Changing a nanobody against a PIN-family toxin component

The target is the putative toxin-antitoxin system toxin component, PIN family, from Microgenomates group, which may be shown here as a single domain, and the binder is a nanobody; residues are numbered sequentially along each chain.

Target sequence: MKKVFLDSSVLVAASASLTGASAYILGLCREKKIKGYISIDVINESRKNIFLKLNKKAQKRFIVFKKLANLIIVSPPNKGLIHISAKVINIKDAPILAAAIESKADFLVSLDRKDFLRPKVLEFAKPLKIILPGVFVMKYLR
Starting nanobody, the first parent sequence: QVQLVESGGGLVQAEGSLRLSCLVSGDIFDSNAMGWYRQAPGKQREFVARIYGFDLEYYADSVRGRFTISKDNSKKTLYLQMGSLQPEDTAVYYCRLLVDGDYWGQGTQVTVSS

The predicted pose of the binder on its target:
């Protein structure tokens, strides 16, 4: 069973639209076909963006995903790993990268091309694979 | 300057064991991300193992359960203990340090005979 750590951008995208790869991935987590992981930082950032920027329908979807998608909330990452991660990614994203690495997930799924999908970050994170939701669905779920 | 010097390679029979060492010069060893990579003839260099700090260890699927990465901070040395070696493990093995620069060793040859 594939283990997938979800960045806040995935939760936000899935709450905004049920027809994309992000929503599909959360559906597979709900059906226990993949094992989904998040951190407290992901939850807090997702809630903030959804409730400040998206409509009531998206807010309800987020609540449903949290309740029914069987997401595992990982322990806070080691502070040393956060420190090391901050040398390769923006300091605001270092706790999420560190949590994803420490979770022993196979994948970190993110829409954040600017920060998470940079070559230096991809190499640092190996064997963890950082990937776009659409690419993950096409490459690893078919 | 930072230098990484691998040693411990050689010829070994299948199912054998070998331990590689990577001595790191400079003050960047302790709080860093290090790893081992390998390159077989005619293939691209591939990831083998990663260690973050002193105890967070990760492995490629092809070596999981057979190889162990570790560090000795007092000796500034990264290790790769390789067990149950197969001819497919034949490659030049490189250590790498990724944080506060991107540094490679010169490589050490491992040859596994059938």
């Amino acid at each position: 069973m594939k283990k997938v750590f979800l960045d806040s951008s995935v939760l936000v995208a899935a709450s905004a639209s049920l027809t994309g790869a992000s929503a599909y991935i959360l559906g597979l987590c709900r059906e226990k076909k993949i094992k989904g992981y998040i951190s407290i930082d992901v939850i807090n950032e997702s809630r903030k963006n959804i409730f400040l920027k998206l409509n009531k329908k998206a807010q309800k979807r987020f609540i449903v995903f949290k309740k029914l998608a069987n997401l595992i909330i990982v322990s806070p990452p080691n502070k040393g790993l956060i420190h090391i991660s901050a040398k390769v990614i923006n300091i605001k994203d270092a706790p999420i990268l560190a949590a994803a690495i420490e979770s022993k997930a196979d994948f970190l799924v993110s829409l954040d091309r600017k920060d998470f999908l940079r070559p230096k970050v991809l190499e640092f994170a190996k064997p963890l694979k950082i990937i776009l939701p659409g690419v993950f669905v096409m490459k690893y779920l078919r | 300057q930072v230098q990484l010097v691998e040693s411990g390679g050689g010829l070994v029979q299948a199912e054998g064991s070998l331990r590689l060492s990577c001595l790191v010069s400079g003050d960047i060893f302790d709080s860093n991300a290090m790893g081992w990579y390998r390159q077989a003839p005619g293939k691209q260099r591939e990831f083998v193992a990663r260690i973050y700090g002193f105890d967070l260890e990760y492995y490629a699927d092809s070596v999981r359960g057979r190889f162990t990465i570790s560090k000795d901070n007092s000796k500034k040395t990264l290790y790769l203990q390789m067990g149950s070696l197969q001819p497919e493990d034949t490659a030049v093995y490189y250590c790498r340090l990724l944080v506060d620069g991107d540094y490679w060793g010169q490589g050490t040859q491992v040859t596994v005979s059938s």

Every statement about structure or binding here is a computed prediction, drawn from how a structure prediction model judged the interface, and none of it has been measured.

In what direction, if any, would Arg96→Pro/Leu98→Gly, two changes in CDR3, move binding to the target? Downward, and by a large margin in the prediction, so the parent sequence stays as it was. In the parent, the binder's Arg96 forms a salt bridge with the target's Glu123, and Leu98 sits lightly against Glu123 and Phe124. The model cannot place the variant with confidence, so its new contacts cannot be read. A likely reason is that proline carries no charge to pair with Glu123, but the two changes came together and their shares cannot be separated.

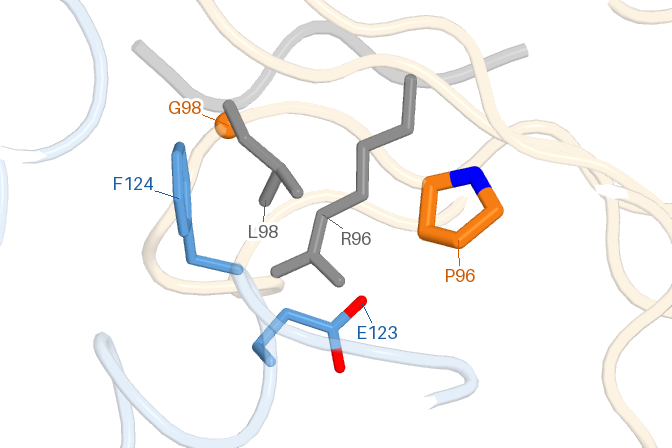
Close-up of Arg96→Pro/Leu98→Gly near target residues Glu123 and Phe124, with the old side chains gray, the new ones orange and the target's residues blue. In every panel, a dashed line is a polar contact in that particular model; the text goes by what most predictions agree on, which may be fewer bonds.

Sort Ser31→Arg/Tyr59→Lys, one change in CDR1 and one beside CDR2, into one of three bins: stronger binder, weaker binder, or no change. Weaker binder, by prediction, and the parent sequence is kept. Ser31 lies at the edge of the interface near the target's Ile84 and Lys87, and Arg31 makes only similarly light contacts, now reaching His83 too. Residue 59 touches the target's Pro127 slightly before and after. Placing a positive arginine near Lys87 may be unfavorable, though the lysine at 59 could equally be responsible.

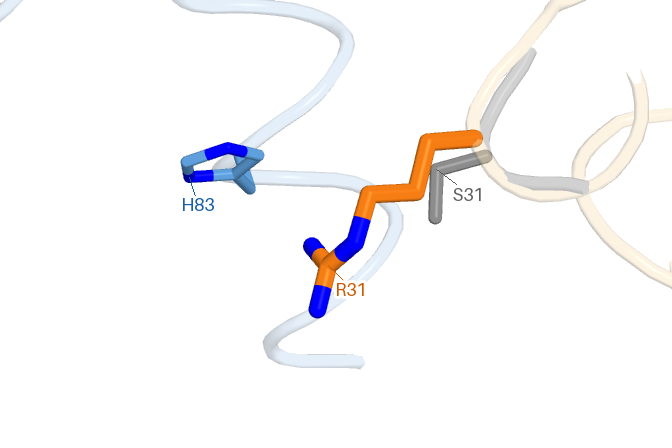
Close-up of Ser31→Arg near target residue His83.

Is it true that Tyr58→Phe, in CDR2, would leave binding to the target unaffected? No, binding is predicted to rise, and Phe58 is carried into the parent sequence. Tyr58 rests against the target's Ile101, Lys104 and Pro127, and its side chain also hydrogen-bonds to the backbone of Ile101. Phenylalanine keeps all three packing contacts and gives up the hydrogen bond. As this is a single change, the gain belongs to it. Perhaps burying the polar hydroxyl costs more than its hydrogen bond returns.

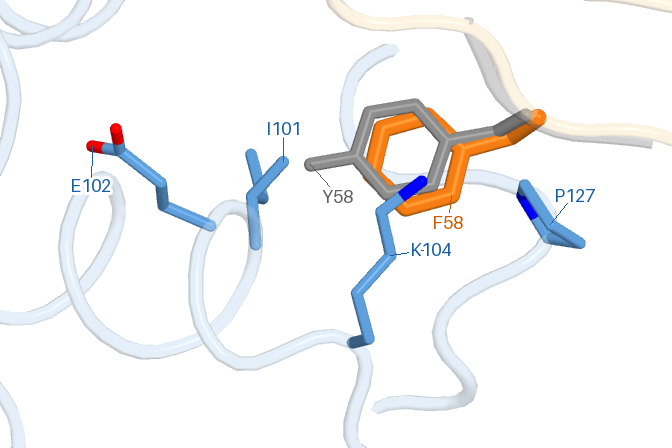
Close-up of Tyr58→Phe near target residues Ile101, Glu102, Lys104 and Pro127.

For the Leu56→Tyr/Val99→Gln variant, with one change in CDR2 and one in CDR3, indicate the direction of any change in binding to the target. Downward: binding is expected to deteriorate badly, and the parent sequence stands. Tyr56 keeps Leu56's contact with the target's Glu102 and adds packing and a hydrogen bond to Asn78. Val99 had packed against Ile84, Lys87 and Phe124; Gln99 keeps only Lys87, while its backbone bonds to Lys120. Arg50 and Tyr52 even gain polar contacts elsewhere. The loss may reflect a polar side chain replacing a greasy one beside Ile84 and Phe124, but Tyr56 cannot be cleared.

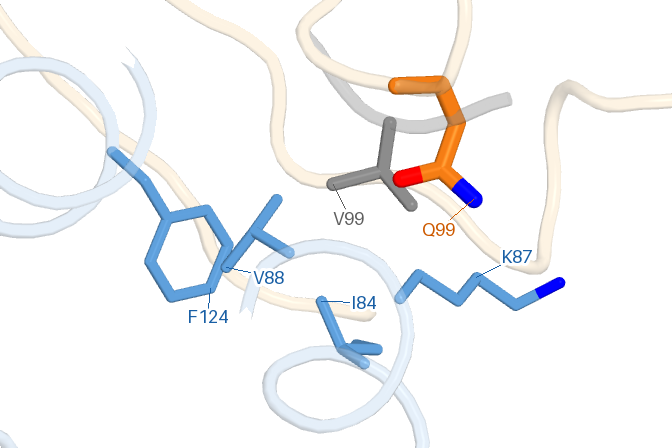
Close-up of Val99→Gln near target residues Ile84, Lys87, Val88 and Phe124.

In what direction, if any, would Leu98→Phe/Val99→Thr, neighbors in CDR3, move binding to the target? Downward, according to the model, so neither change is kept. Phe98 packs more fully on the target's Glu123 and Phe124 than Leu98 did. Thr99, however, loses Val99's packing on Ile84, Lys87 and Phe124, leaving a backbone hydrogen bond to Lys120. Nearby, Asp100 loses its salt bridge with Lys87, although Ser31 and Asn32 pick up hydrogen bonds to that lysine. Losing a charge pair and greasy packing plausibly outweighs the gains, but the pair of changes must share the blame.

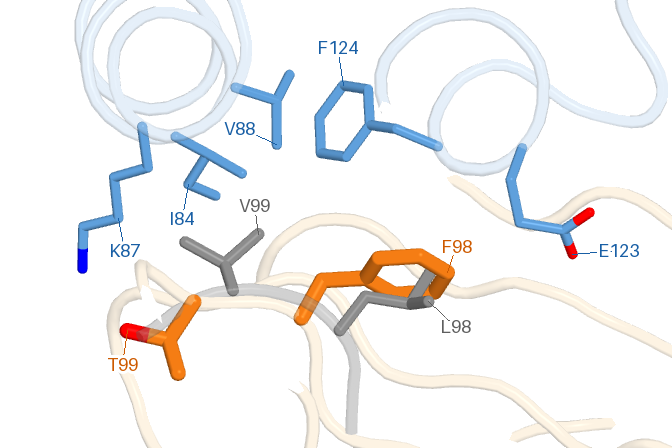
Close-up of Leu98→Phe/Val99→Thr near target residues Ile84, Lys87, Val88, Glu123 and Phe124.

Sort Phe54→Asn/Phe58→Gly, both in CDR2, into one of three bins: stronger binder, weaker binder, or no change. Stronger binder, in the model's estimate, and both changes join the parent sequence. Residue 54 has no steady contact with the target in either version. Gly58 gives up most of the packing Phe58 had on Ile101, Lys104 and Pro127, keeping a slight touch on Pro127. Meanwhile the side chain of the binder's Tyr52 gains hydrogen bonds to the backbone of Ala125 and Lys126. Those bonds may help offset the lost packing, but the contacts do not fully explain the gain, nor show which change brings it.

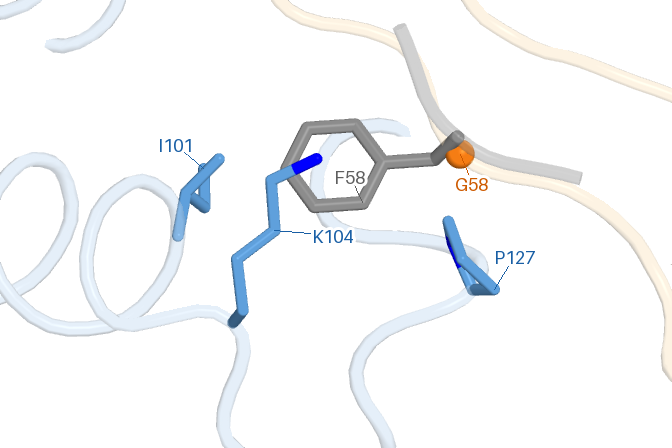
Close-up of Phe58→Gly near target residues Ile101, Lys104 and Pro127.

Is it true that Arg50→Asp/Asp100→Trp, in CDR2 and CDR3, would leave binding to the target unaffected? No, binding is predicted to drop sharply, and the parent sequence is unchanged. Arg50's side chain hydrogen-bonds to the backbone of the target's Glu123, and Asp100 holds a salt bridge with Lys87. The model finds no reliable placement for the variant. On charge alone, Asp50 would put a negative group near the negative Glu123, and Trp100 has no charge to offer Lys87. Either change could be the damaging one.

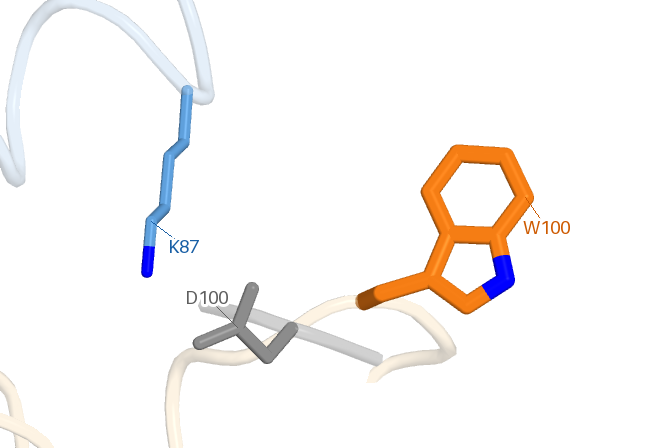
Close-up of Asp100→Trp near target residue Lys87, with the variant laid onto the parent's pose.

For the Tyr59→Ile/Asp100→Glu variant, one change beside CDR2 and one in CDR3, indicate the direction of any change in binding to the target. Downward: the model expects much poorer binding, so the parent sequence remains. Tyr59 grazes the target's Pro127, while Asp100 pairs with Lys87. Glutamate has the same negative charge as aspartate, so the charge pairing could in principle survive, yet the model gives no dependable pose in which to check. The contacts do not explain the fall, and this variant alone cannot say which change causes it.

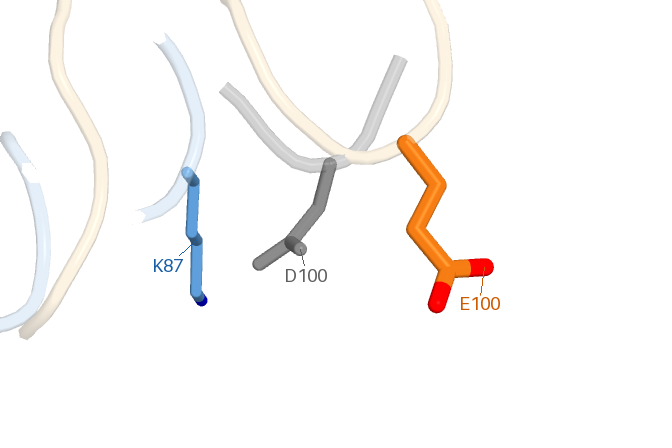
Close-up of Asp100→Glu near target residue Lys87, with the variant laid onto the parent's pose.

In what direction, if any, would Ser31→Leu/Glu57→Thr, in CDR1 and CDR2, move binding to the target? Upward, as predicted, and both changes enter the parent sequence. Leu31 has no steady contact, where Ser31 had a faint one with the target's Ile84. Residue 57 hydrogen-bonds to Lys104 through its own backbone, and that bond survives the change of side chain. Around them, Asn32 now packs on Ile84, Asn54 packs on Asn78, and Arg50 bonds to the backbone of Phe124, while Tyr52 loses its bonds to Ala125 and Lys126. The benefit may come from this resettling of neighbors, but it cannot be assigned to one change.

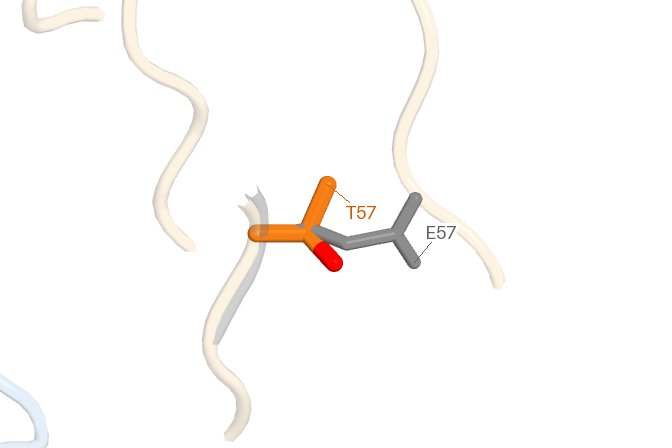
Close-up of Glu57→Thr, where no target residue is close enough to be drawn.

Sort Asp100→Glu, now alone in CDR3, into one of three bins: stronger binder, weaker binder, or no change. No change, or close to it, in the prediction, and the parent sequence keeps Asp100. Glu100 holds the same packing and the same salt bridge with the target's Lys87, as its matching charge would suggest. Arg50 also gains a salt bridge with Glu123, with no visible benefit to the ranking. This casts suspicion on Tyr59→Ile in the earlier pairing, though the parent sequence was different then.

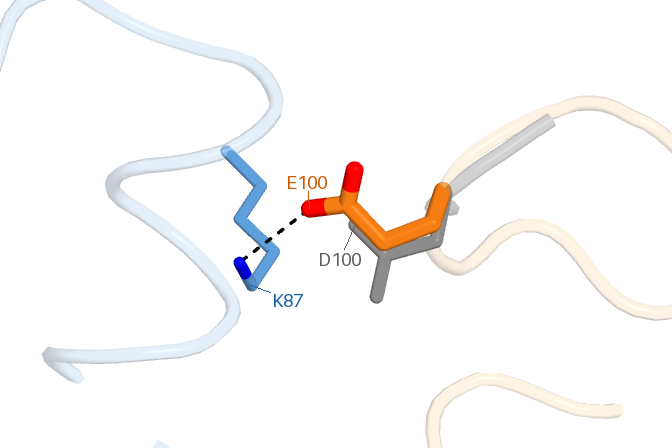
Close-up of Asp100→Glu near target residue Lys87.

Is it true that Leu56→Val/Tyr59→Asp, in and beside CDR2, would leave binding to the target unaffected? No, a large drop in binding is predicted, and the parent sequence holds. Leu56 packs on the target's Ile101 and Glu102, and Tyr59 lightly touches Pro127. No trustworthy pose emerges for the variant. Valine is still greasy but smaller, so it may fill the space beside Ile101 less well; aspartate swaps an aromatic ring for a charge. The two effects cannot be told apart.

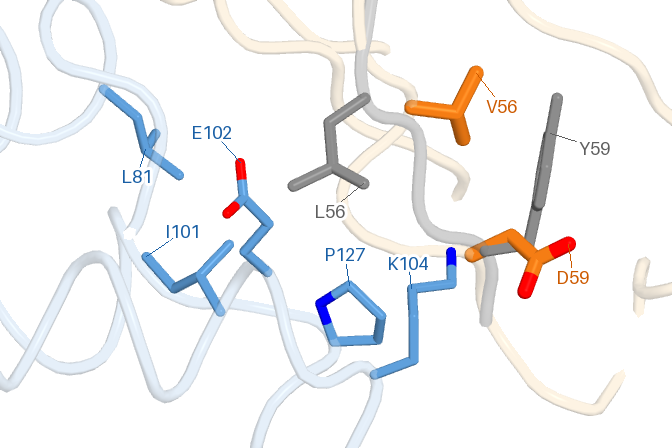
Close-up of Leu56→Val/Tyr59→Asp near target residues Leu81, Ile101, Glu102, Lys104 and Pro127, with the variant laid onto the parent's pose.

For the Asn54→Trp/Leu98→Asn variant, in CDR2 and CDR3, indicate the direction of any change in binding to the target. Downward: binding is predicted to deteriorate, and the parent sequence stays. Trp54 spreads over the target's Asn78, Gly80, Leu81 and Ile84, far more than Asn54 covered. Asn98, by contrast, loses Leu98's packing on Phe124 and only brushes Glu123, and both Asn32 and Val99 come away from Ile84. A polar side chain facing Phe124 is a plausible weakness, but the tryptophan may contribute too. Extra contact area clearly does not guarantee a better prediction.

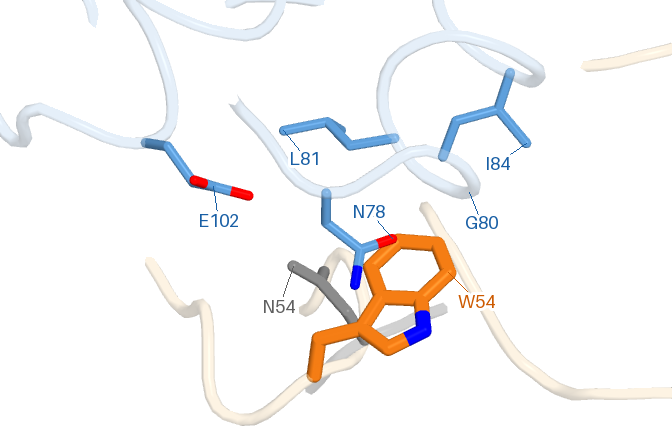
Close-up of Asn54→Trp near target residues Asn78, Gly80, Leu81, Ile84 and Glu102.

In what direction, if any, would Leu56→Arg/Val99→Gly, in CDR2 and CDR3, move binding to the target? Downward, with a large predicted loss, so nothing is carried forward. The parent's Leu56 packs on the target's Ile101 and Glu102, and Val99 on Ile84, Lys87 and Phe124. The variant has no confident placement. Glycine has no side chain with which to replace valine's greasy contacts, which probably hurts, while arginine's part remains unknown.

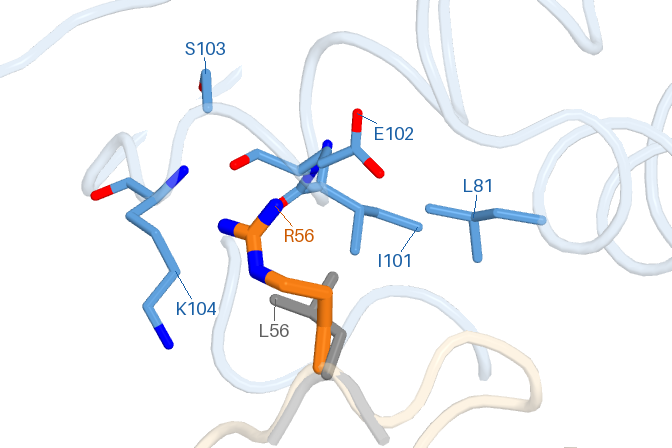
Close-up of Leu56→Arg near target residues Leu81, Ile101, Glu102, Ser103 and Lys104, with the variant laid onto the parent's pose.

Sort Tyr52→Asn/Leu56→Tyr, both in CDR2, into one of three bins: stronger binder, weaker binder, or no change. Weaker binder, and much weaker by prediction; the parent sequence is retained. Tyr52 packs on the target's Leu81, Ile101 and Phe124, and its side chain hydrogen-bonds to the backbone of Phe124. The model is unsure where the variant sits. Asparagine is polar but lacks the aromatic ring, so lost packing is a reasonable suspect, with Tyr56 as a possible accomplice.

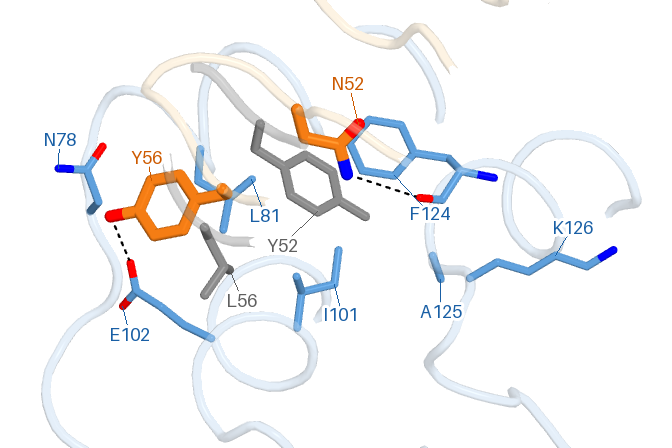
Close-up of Tyr52→Asn/Leu56→Tyr near target residues Asn78, Leu81, Ile101, Glu102, Phe124, Ala125 and Lys126.

Is it true that Asn32→Thr/Leu98→Phe, in CDR1 and CDR3, would leave binding to the target unaffected? No, binding is predicted to drop, and steeply, leaving the parent sequence in place. Yet the contacts look intact: Thr32 still packs on the target's Ile84, and Phe98 keeps Glu123 and Phe124 while adding Lys120. Nothing in these contacts accounts for the fall, and the two changes cannot be separated.

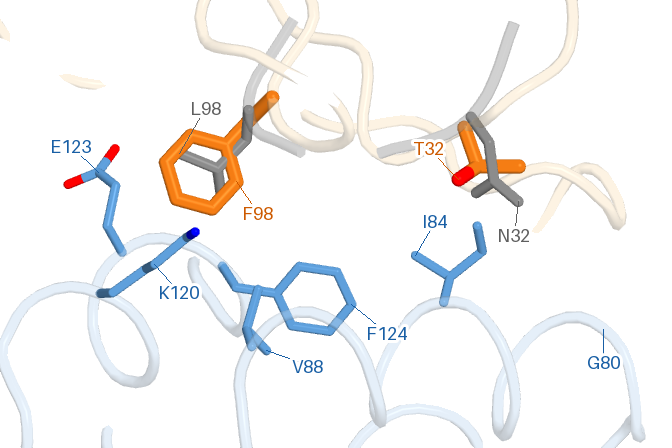
Close-up of Asn32→Thr/Leu98→Phe near target residues Gly80, Ile84, Val88, Lys120, Glu123 and Phe124.

For the Thr57→Tyr variant, in CDR2, indicate the direction of any change in binding to the target. Downward: the model predicts poorer binding, and Thr57 stays in the parent sequence. The backbone hydrogen bond from residue 57 to the target's Lys104 persists. What disappears is nearby: Arg50's bond to the backbone of Phe124 and Asn54's packing on Asn78. The single change is responsible, perhaps because the bulky ring disturbs its neighbors.

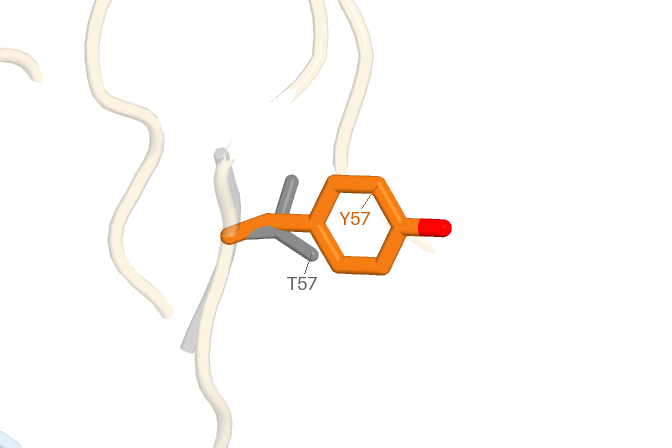
Close-up of Thr57→Tyr, where no target residue is close enough to be drawn.

In what direction, if any, would Tyr52→Val, alone in CDR2, move binding to the target? Downward, with a large predicted loss, and the parent sequence is kept. Tyr52 packs on the target's Leu81, Ile101 and Phe124 and bonds to the backbone of Phe124. The variant's pose is not dependable. Valine is greasy but has neither the aromatic ring nor the hydroxyl, which probably explains the loss. Here no second change muddies the reading.

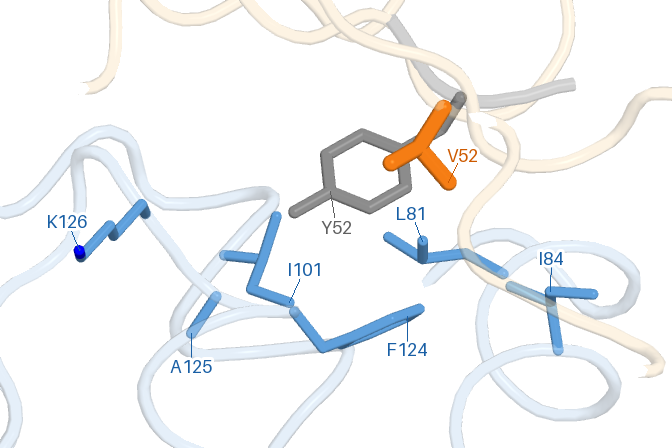
Close-up of Tyr52→Val near target residues Leu81, Ile84, Ile101, Phe124, Ala125 and Lys126, with the variant laid onto the parent's pose.

Which sequence is best overall? It is the parent sequence as it now stands, with Ser31→Leu, Phe54→Asn, Glu57→Thr and Tyr58→Gly relative to the start. It is predicted to bind far better than the starting nanobody, and the model is confident in its interface.

Best sequence: QVQLVESGGGLVQAEGSLRLSCLVSGDIFDLNAMGWYRQAPGKQREFVARIYGNDLTGYADSVRGRFTISKDNSKKTLYLQMGSLQPEDTAVYYCRLLVDGDYWGQGTQVTVSS

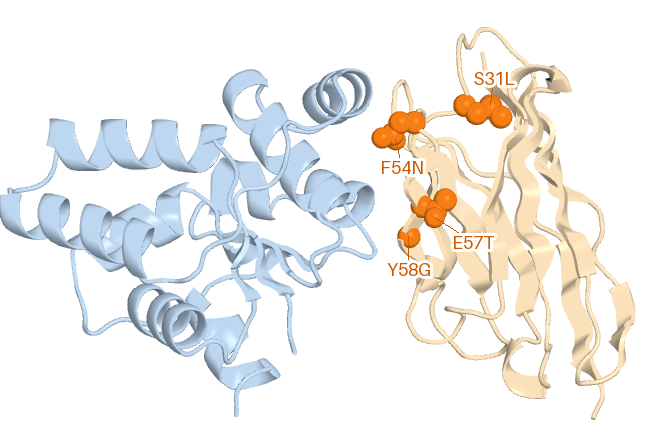
The whole final complex, with the target pale blue, the binder pale orange and the side chains that differ from the start shown as orange spheres.

What, then, does this target want from a binder? The predictions favor a tyrosine at 52, packed among the target's Leu81, Ile101 and Phe124; this is the clearest lesson, since valine alone causes a large loss. They favor a negative charge at 100 facing Lys87, where aspartate and glutamate are about equal. Greasy side chains look best at 56, 98 and 99: every replacement tried there ranks lower, even phenylalanine at 98 and valine at 56, though always alongside another change. Arg50 and Arg96, near Glu123, also appear worth keeping, on similarly shared evidence.

Around this core, less can be more. At 58, losing the hydroxyl helps, and glycine is tolerated or better in company with Asn54. Position 57 contributes through its backbone, and threonine there outranks tyrosine. Leucine at 31 arrives with a gain, arginine with a loss, neither tested alone. Tyr59 is best left in place, since lysine, isoleucine and aspartate all come with losses. The predictions advise against polar or missing side chains beside Phe124, against losing the charge partners of Lys87 and Glu123, and against adding bulk merely to collect contacts.